# A minibinder against a Spiroplasma SRA domain protein

The target was the PvuRts1 I-like SET and RING associated (SRA) domain-containing protein from Spiroplasma, or possibly one domain of it.

Target sequence: MLNYKKEDKKMDVNVLQAILAKKEITTKDKIVFKLINSVLTTLFIDENRQSLLQVGYKINEQEYLWFPNLSLDNKKEQNINDGYANYLSSDGNFLYQFTATTAIDKRKSQGEKYLQNKIHFVTFGKINDKKKGIGYHFLGIFIFVGFTDEDCQTMIYQKIRDNYQLDS

Starting minibinder: MLTPEERELESLMRFAREQLRRSDNFEGVAKFALSIAKPMLSGELRAAFERRLRRAIEEERRRKAA

Predicted starting complex, target first:
Amino acid sequence: MLNYKKEDKKMDVNVLQAILAKKEITTKDKIVFKLINSVLTTLFIDENRQSLLQVGYKINEQEYLWFPNLSLDNKKEQNINDGYANYLSSDGNFLYQFTATTAIDKRKSQGEKYLQNKIHFVTFGKINDKKKGIGYHFLGIFIFVGFTDEDCQTMIYQKIRDNYQLDS
Amino acid sequence: MLTPEERELESLMRFAREQLRRSDNFEGVAKFALSIAKPMLSGELRAAFERRLRRAIEEERRRKAA
């Protein structure tokens, strides 16, 4: 029996079971998670990952879970005044993240670190879907590829893969 | 029928308008939206986006001032 929070009642258990059986999630899977915790507890929690919340969503040295807010819902949405906003290209291949609160040298250093360590972002974006409401969708594996401009306020992430193998 | 690039322009305009409604930092919204438009839109469509964005900023200023 799959365990998930009561609040995540819109999650399709049959789709989740298929994902778990094939040990792979893809961008074509029609599943929406209402909570970050549902993603963690159904797809990523095991004895070796005792609590991803304790390690900042670090799956391993080169793979981070990432939950960018892409919704335009008035509640709990990103506000550029408060530090960042995200935009996903309409083809789903590029994610742009504005970061207003980090000094330019720190942004450059963070980006260089992501490139040097070859960090892969296993990405579940918060999206307001007309049919399924607000929730997290698997968007693929993204890598940092640079900034849009010289003041380094907008980071560019590029999708490199539409699937992720779930380790047993 | 919109081309992929025209579809992207409309998507970015929708995003920018919503950000303008939520934020008093119109300069920041404009900066972010234009930084996205630069790699994604061709010269003519980028120029069109810039004009529509400036117009949207002026409209929102008037609306919030009223």

All structures and binding outcomes here were predicted by computation, and none was measured.

## Helix 1 and the polar contacts

The first step changed binder Leu12 to Phe, and prediction placed it level with the starting design. Both side chains rested against target Tyr87, so the larger ring found no new partner.

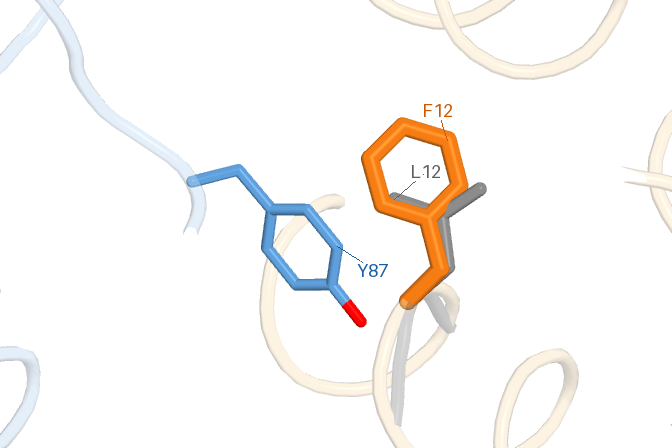
Leu12 to Phe beside target Tyr87, with the old side chain gray, the new one orange and target residues blue. These views use one predicted model apiece and draw its polar contacts as dashes; the description keeps to bonds found in a majority of the models.

Following Glu8 to Asn and Lys31 to Asn, predicted binding was far weaker. Binder Glu8 had hydrogen-bonded to target Tyr87 and Ser90, while Lys31, on helix 2, had formed a salt bridge with target Asp151. The variant could not be placed reliably, and neither change could be blamed alone.

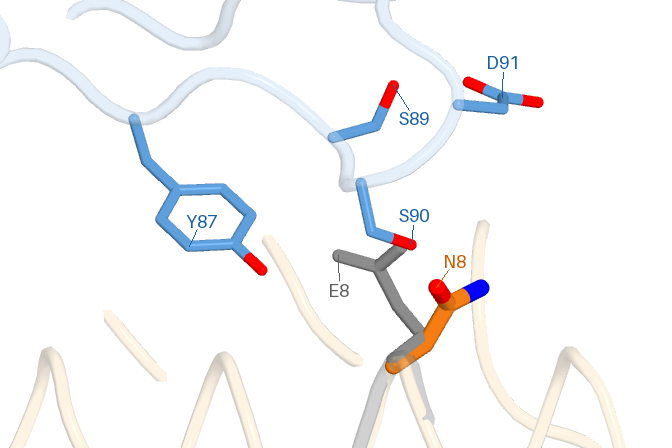
Glu8 to Asn, overlaid on the earlier pose near target Tyr87 and Ser90.

Glu8 to Met with Arg22 to Lys was expected to weaken binding greatly. Binder Arg22 had hydrogen-bonded to the backbone of target Leu72 and Asp73. Lysine kept the charge with fewer donor groups, but without a trustworthy pose the cause stayed uncertain.

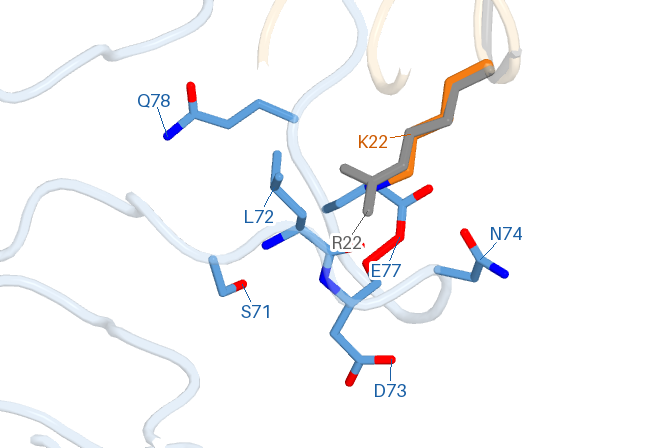
Arg22 to Lys, overlaid on the earlier pose near target Leu72 and Asp73.

## The loop and its flanking helices

The Asp24 to Ser variant looked like a better binder in the model. This loop position only grazed target Asn81 with either side chain, but neighbouring binder Asn25 gained a backbone hydrogen bond to it, and binder Phe32 met target Tyr87. The small, neutral serine may have let the loop settle differently. This became the best design so far.

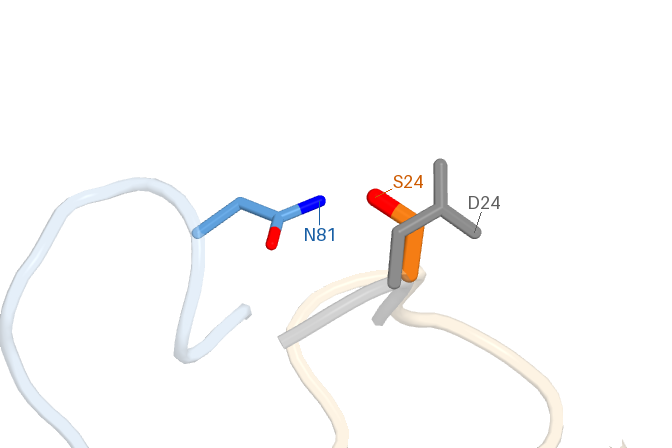
Asp24 to Ser beside target Asn81.

Modelling of Glu8 to Tyr placed it far below the best design so far. The tyrosine traded hydrogen bonds to target Tyr87 and Ser90 for one to target Asp91, and binder Pro39 and Met40 lost packing contacts. The bulky ring may have shifted how the binder sat.

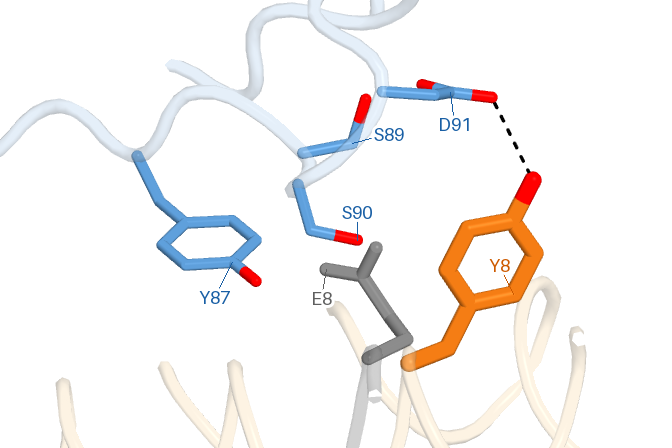
Glu8 to Tyr near target Tyr87, Ser90 and Asp91.

After Lys38 to Leu on helix 2, the binder was predicted to bind more weakly. Both residues merely brushed target Thr148, so local contacts did not explain the loss, although binder Pro39 came away from target Tyr96.

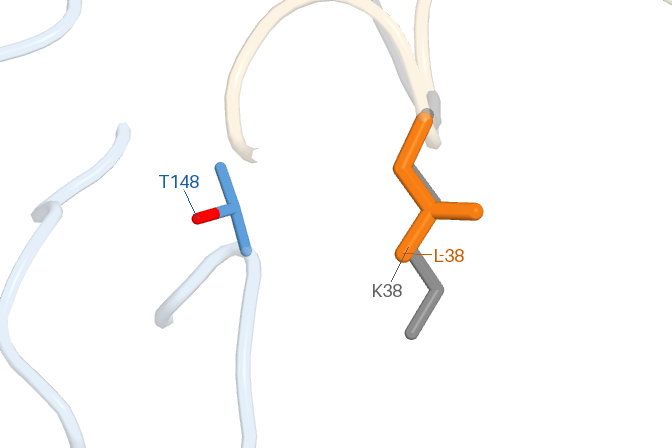
Lys38 to Leu beside target Thr148.

## Around the target's aromatic strands

Ser11 to His was computed to strengthen binding. Histidine kept this helix 1 position's hydrogen bond to target Tyr87 and added packing against target Tyr87 and Ser90, probably because its polar ring covered surface that serine could not reach. Binder Lys38 also gained a salt bridge to target Asp149. His11 was carried forward with Ser24.

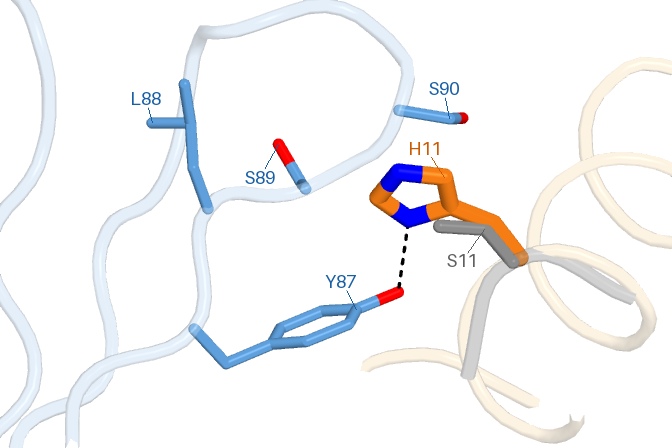
Ser11 to His near target Tyr87 and Ser90.

The Leu12 to Val variant looked worse in prediction than the best design so far. Valine still touched target Tyr87, but the backbone hydrogen bond to that residue disappeared, as did the salt bridge from binder Lys38. A shorter, beta-branched side chain may have suited this helix less well than leucine or phenylalanine.

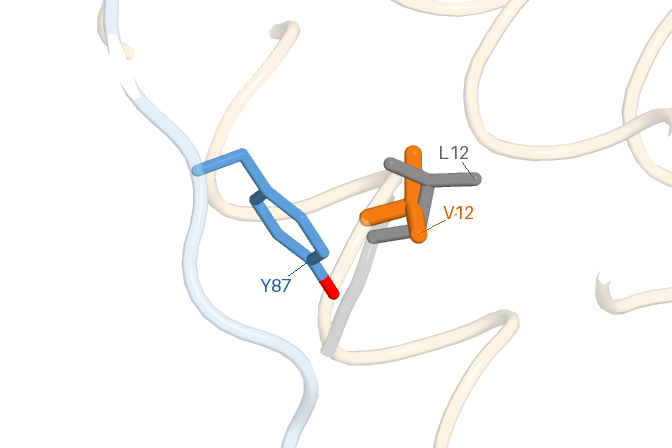
Leu12 to Val beside target Tyr87.

The next step combined Phe15 to Tyr with Gly28 to Tyr, and prediction placed it above the best design so far. Binder Tyr15 kept its packing against target Leu72 and Tyr87 and added a hydrogen bond to the backbone of target Asn86. On helix 2, Gly28 had scarcely reached target Ile80, whereas Tyr28 lay against target Ile80, Asn81, Gly83, Phe98 and Ala100. The new bond, the wider packing or both could have helped, and both changes were kept.

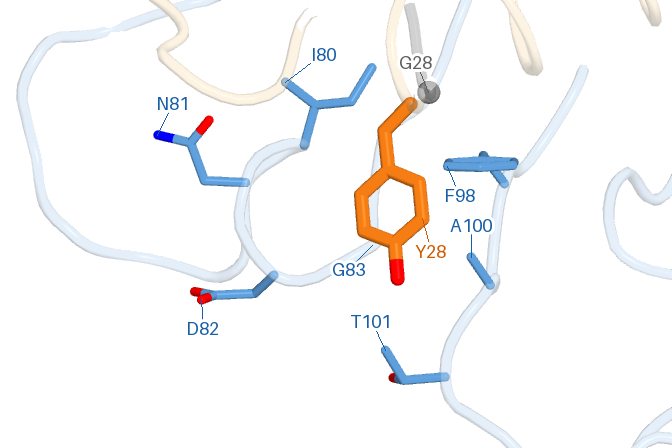
Gly28 to Tyr among target Ile80, Asn81, Gly83, Phe98 and Ala100.

Following Phe32 to Tyr, modelled binding was weaker. Binder Phe32 had reached from helix 2 into a largely hydrophobic patch including target Ile80, Ala85, Tyr87, Tyr96 and Phe98. Tyrosine added hydrogen bonds to the target backbone there, but binder Tyr15 lost its own. Burying a hydroxyl may have cost more than the new bonds returned.

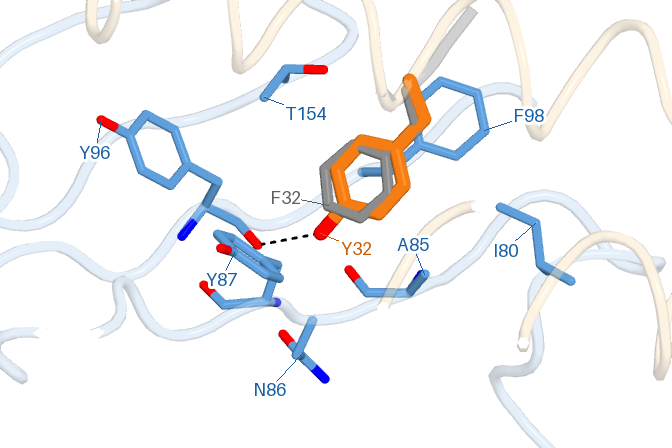
Phe32 to Tyr among target Ala85, Tyr87, Tyr96 and Phe98.

## The edges of the interface

Pro39 to Val was expected to leave binding about unchanged. Valine kept this helix 2 position against target Thr148 and also reached target Tyr96, without evident benefit, so proline stayed.

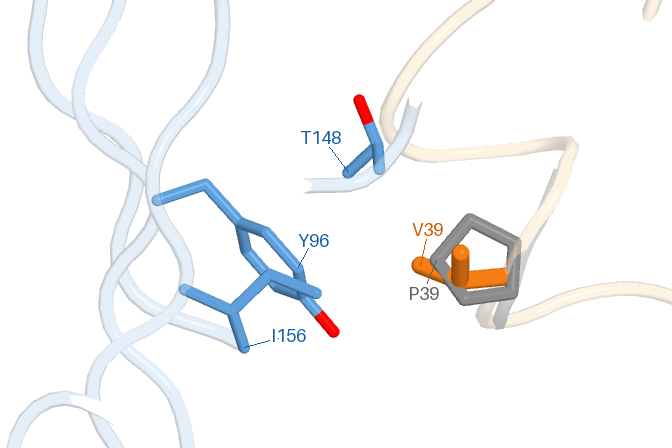
Pro39 to Val near target Tyr96 and Thr148.

The Lys31 to Gln variant looked neither better nor worse in the model. Glutamine lost the salt bridge to target Asp151 and the hydrogen bond to target Gln153, but still leaned on target Phe98. Those polar bonds may have offered little advantage over contact with water.

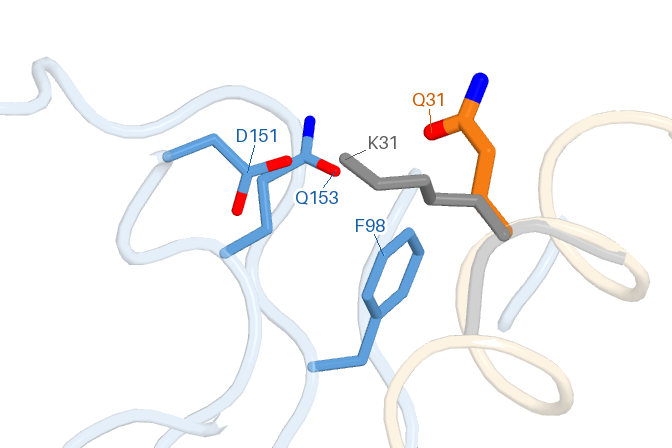
Lys31 to Gln near target Phe98, Asp151 and Gln153.

Prediction placed Lys31 to Glu level with the best design so far. The same polar bonds were lost, and contact with target Phe98 again survived. Tolerance of a reversed charge suggested that the salt bridge contributed little, though lysine was retained.

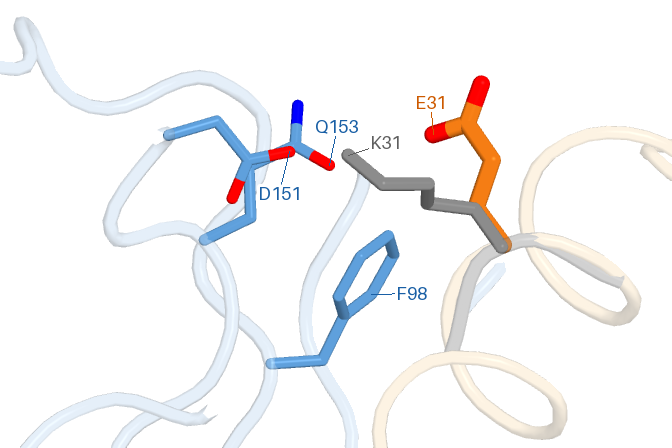
Lys31 to Glu near target Phe98, Asp151 and Gln153.

After Glu8 to Lys and Arg22 to Ile, predicted binding was about as strong as before, and neither change was kept. Binder Lys8 gave up hydrogen bonds to the backbone of target Ser90 and Asp91, but also removed a negative charge from beside that aspartate. Binder Ile22 stayed against target Leu72, losing the hydrogen bond there while gaining packing and a backbone hydrogen bond with target Asn74. Gains and losses may have cancelled.

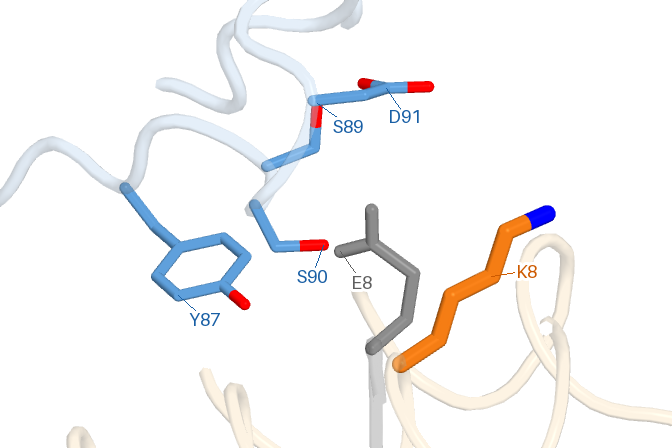
Glu8 to Lys near target Tyr87, Ser90 and Asp91.

## Helix 2 against target Ile80 and Phe98

Phe32 to Ser was predicted to weaken binding greatly. Of the broad patch that the ring had covered, serine touched only target Phe98. The small polar side chain probably left hydrophobic surface unfilled.

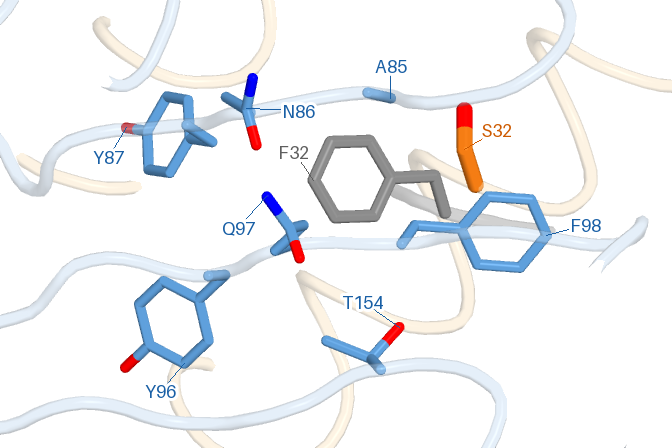
Phe32 to Ser among target Ala85, Tyr87, Tyr96 and Phe98.

The Phe32 to Leu variant looked like a far worse binder in the model. Leucine reached only target Ala85 and Phe98, and the binder's loop lost hydrogen bonds to target Asn81. Hydrophobicity alone seemed insufficient without the ring's size and flat shape.

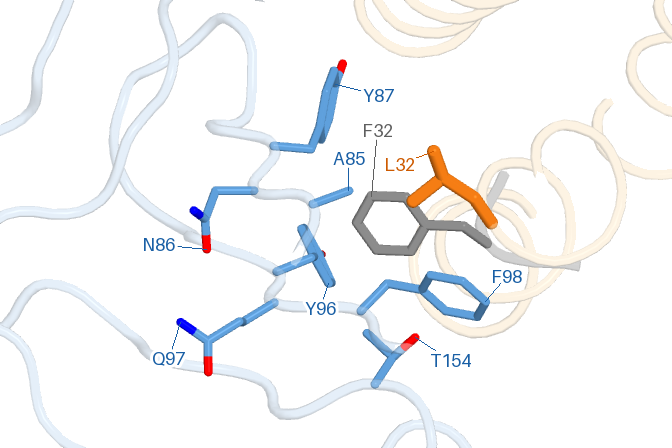
Phe32 to Leu among target Ala85, Tyr87, Tyr96 and Phe98.

Modelling put Tyr28 to Leu level with the best design so far, so tyrosine stayed. Leucine held on to target Ile80 and Phe98 while giving up target Asn81, Gly83 and Ala100, suggesting that the ring's extra reach mattered little.

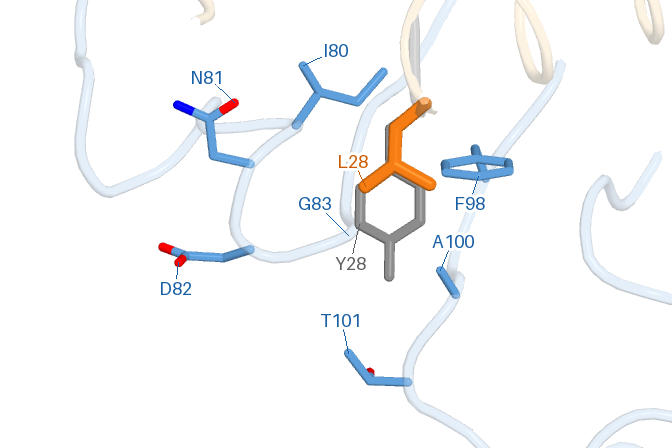
Tyr28 to Leu near target Ile80, Phe98 and Ala100.

Following Val29 to Leu, computed binding was much as before, and valine was retained. Despite its greater length, leucine only skimmed target Ile80, against which valine had packed, and binder Tyr15 lost its hydrogen bond to target Asn86. Neither loss appeared costly.

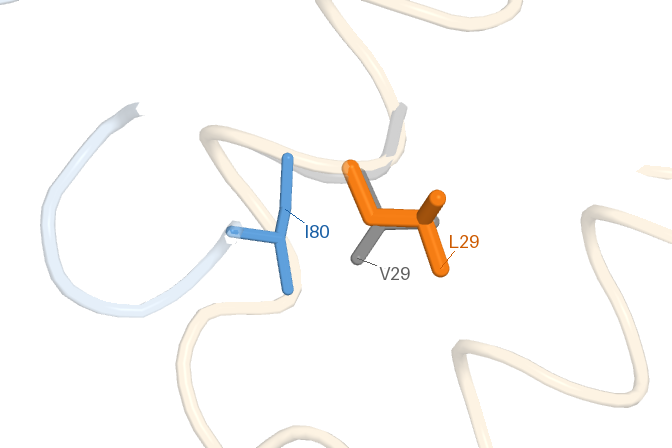
Val29 to Leu beside target Ile80.

## The whole interface

The best design overall carried Ser11 to His, Phe15 to Tyr, Asp24 to Ser and Gly28 to Tyr. It was predicted to bind far better than the start, with a confidently modelled interface.

Final sequence: MLTPEERELEHLMRYAREQLRRSSNFEYVAKFALSIAKPMLSGELRAAFERRLRRAIEEERRRKAA

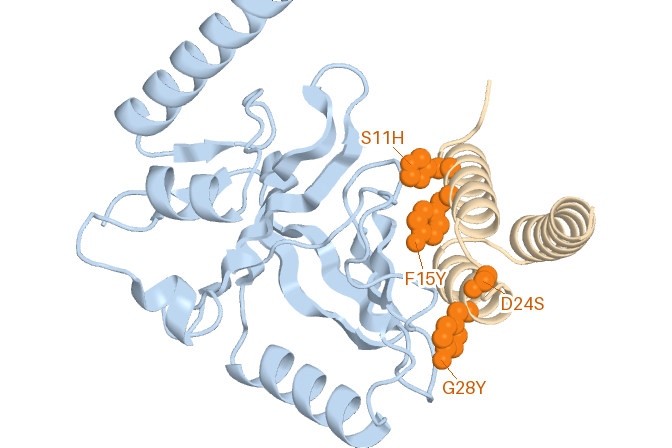
The final complex, with the target pale blue, the binder pale orange and the changed side chains as orange spheres.

The predictions most clearly favored phenylalanine at binder position 32, set among target Ile80, Tyr87, Tyr96 and Phe98. Along helix 1, they favored covering target Tyr87 with histidine at 11 and leucine at 12, where phenylalanine was also tolerated. Tyrosines at 15 and 28 helped as a pair, although leucine served equally at 28. In the loop facing target Asn81, serine was preferred to aspartate at 24.

The predictions disfavored serine, leucine or tyrosine at binder position 32, valine at 12, leucine at 38 and tyrosine at 8. Glutamate remained the cautious choice at 8, since its replacement was tolerated only as lysine alongside Ile22. Positions 29 and 39 allowed the hydrophobic swaps tried, and position 31 did not need its positive charge.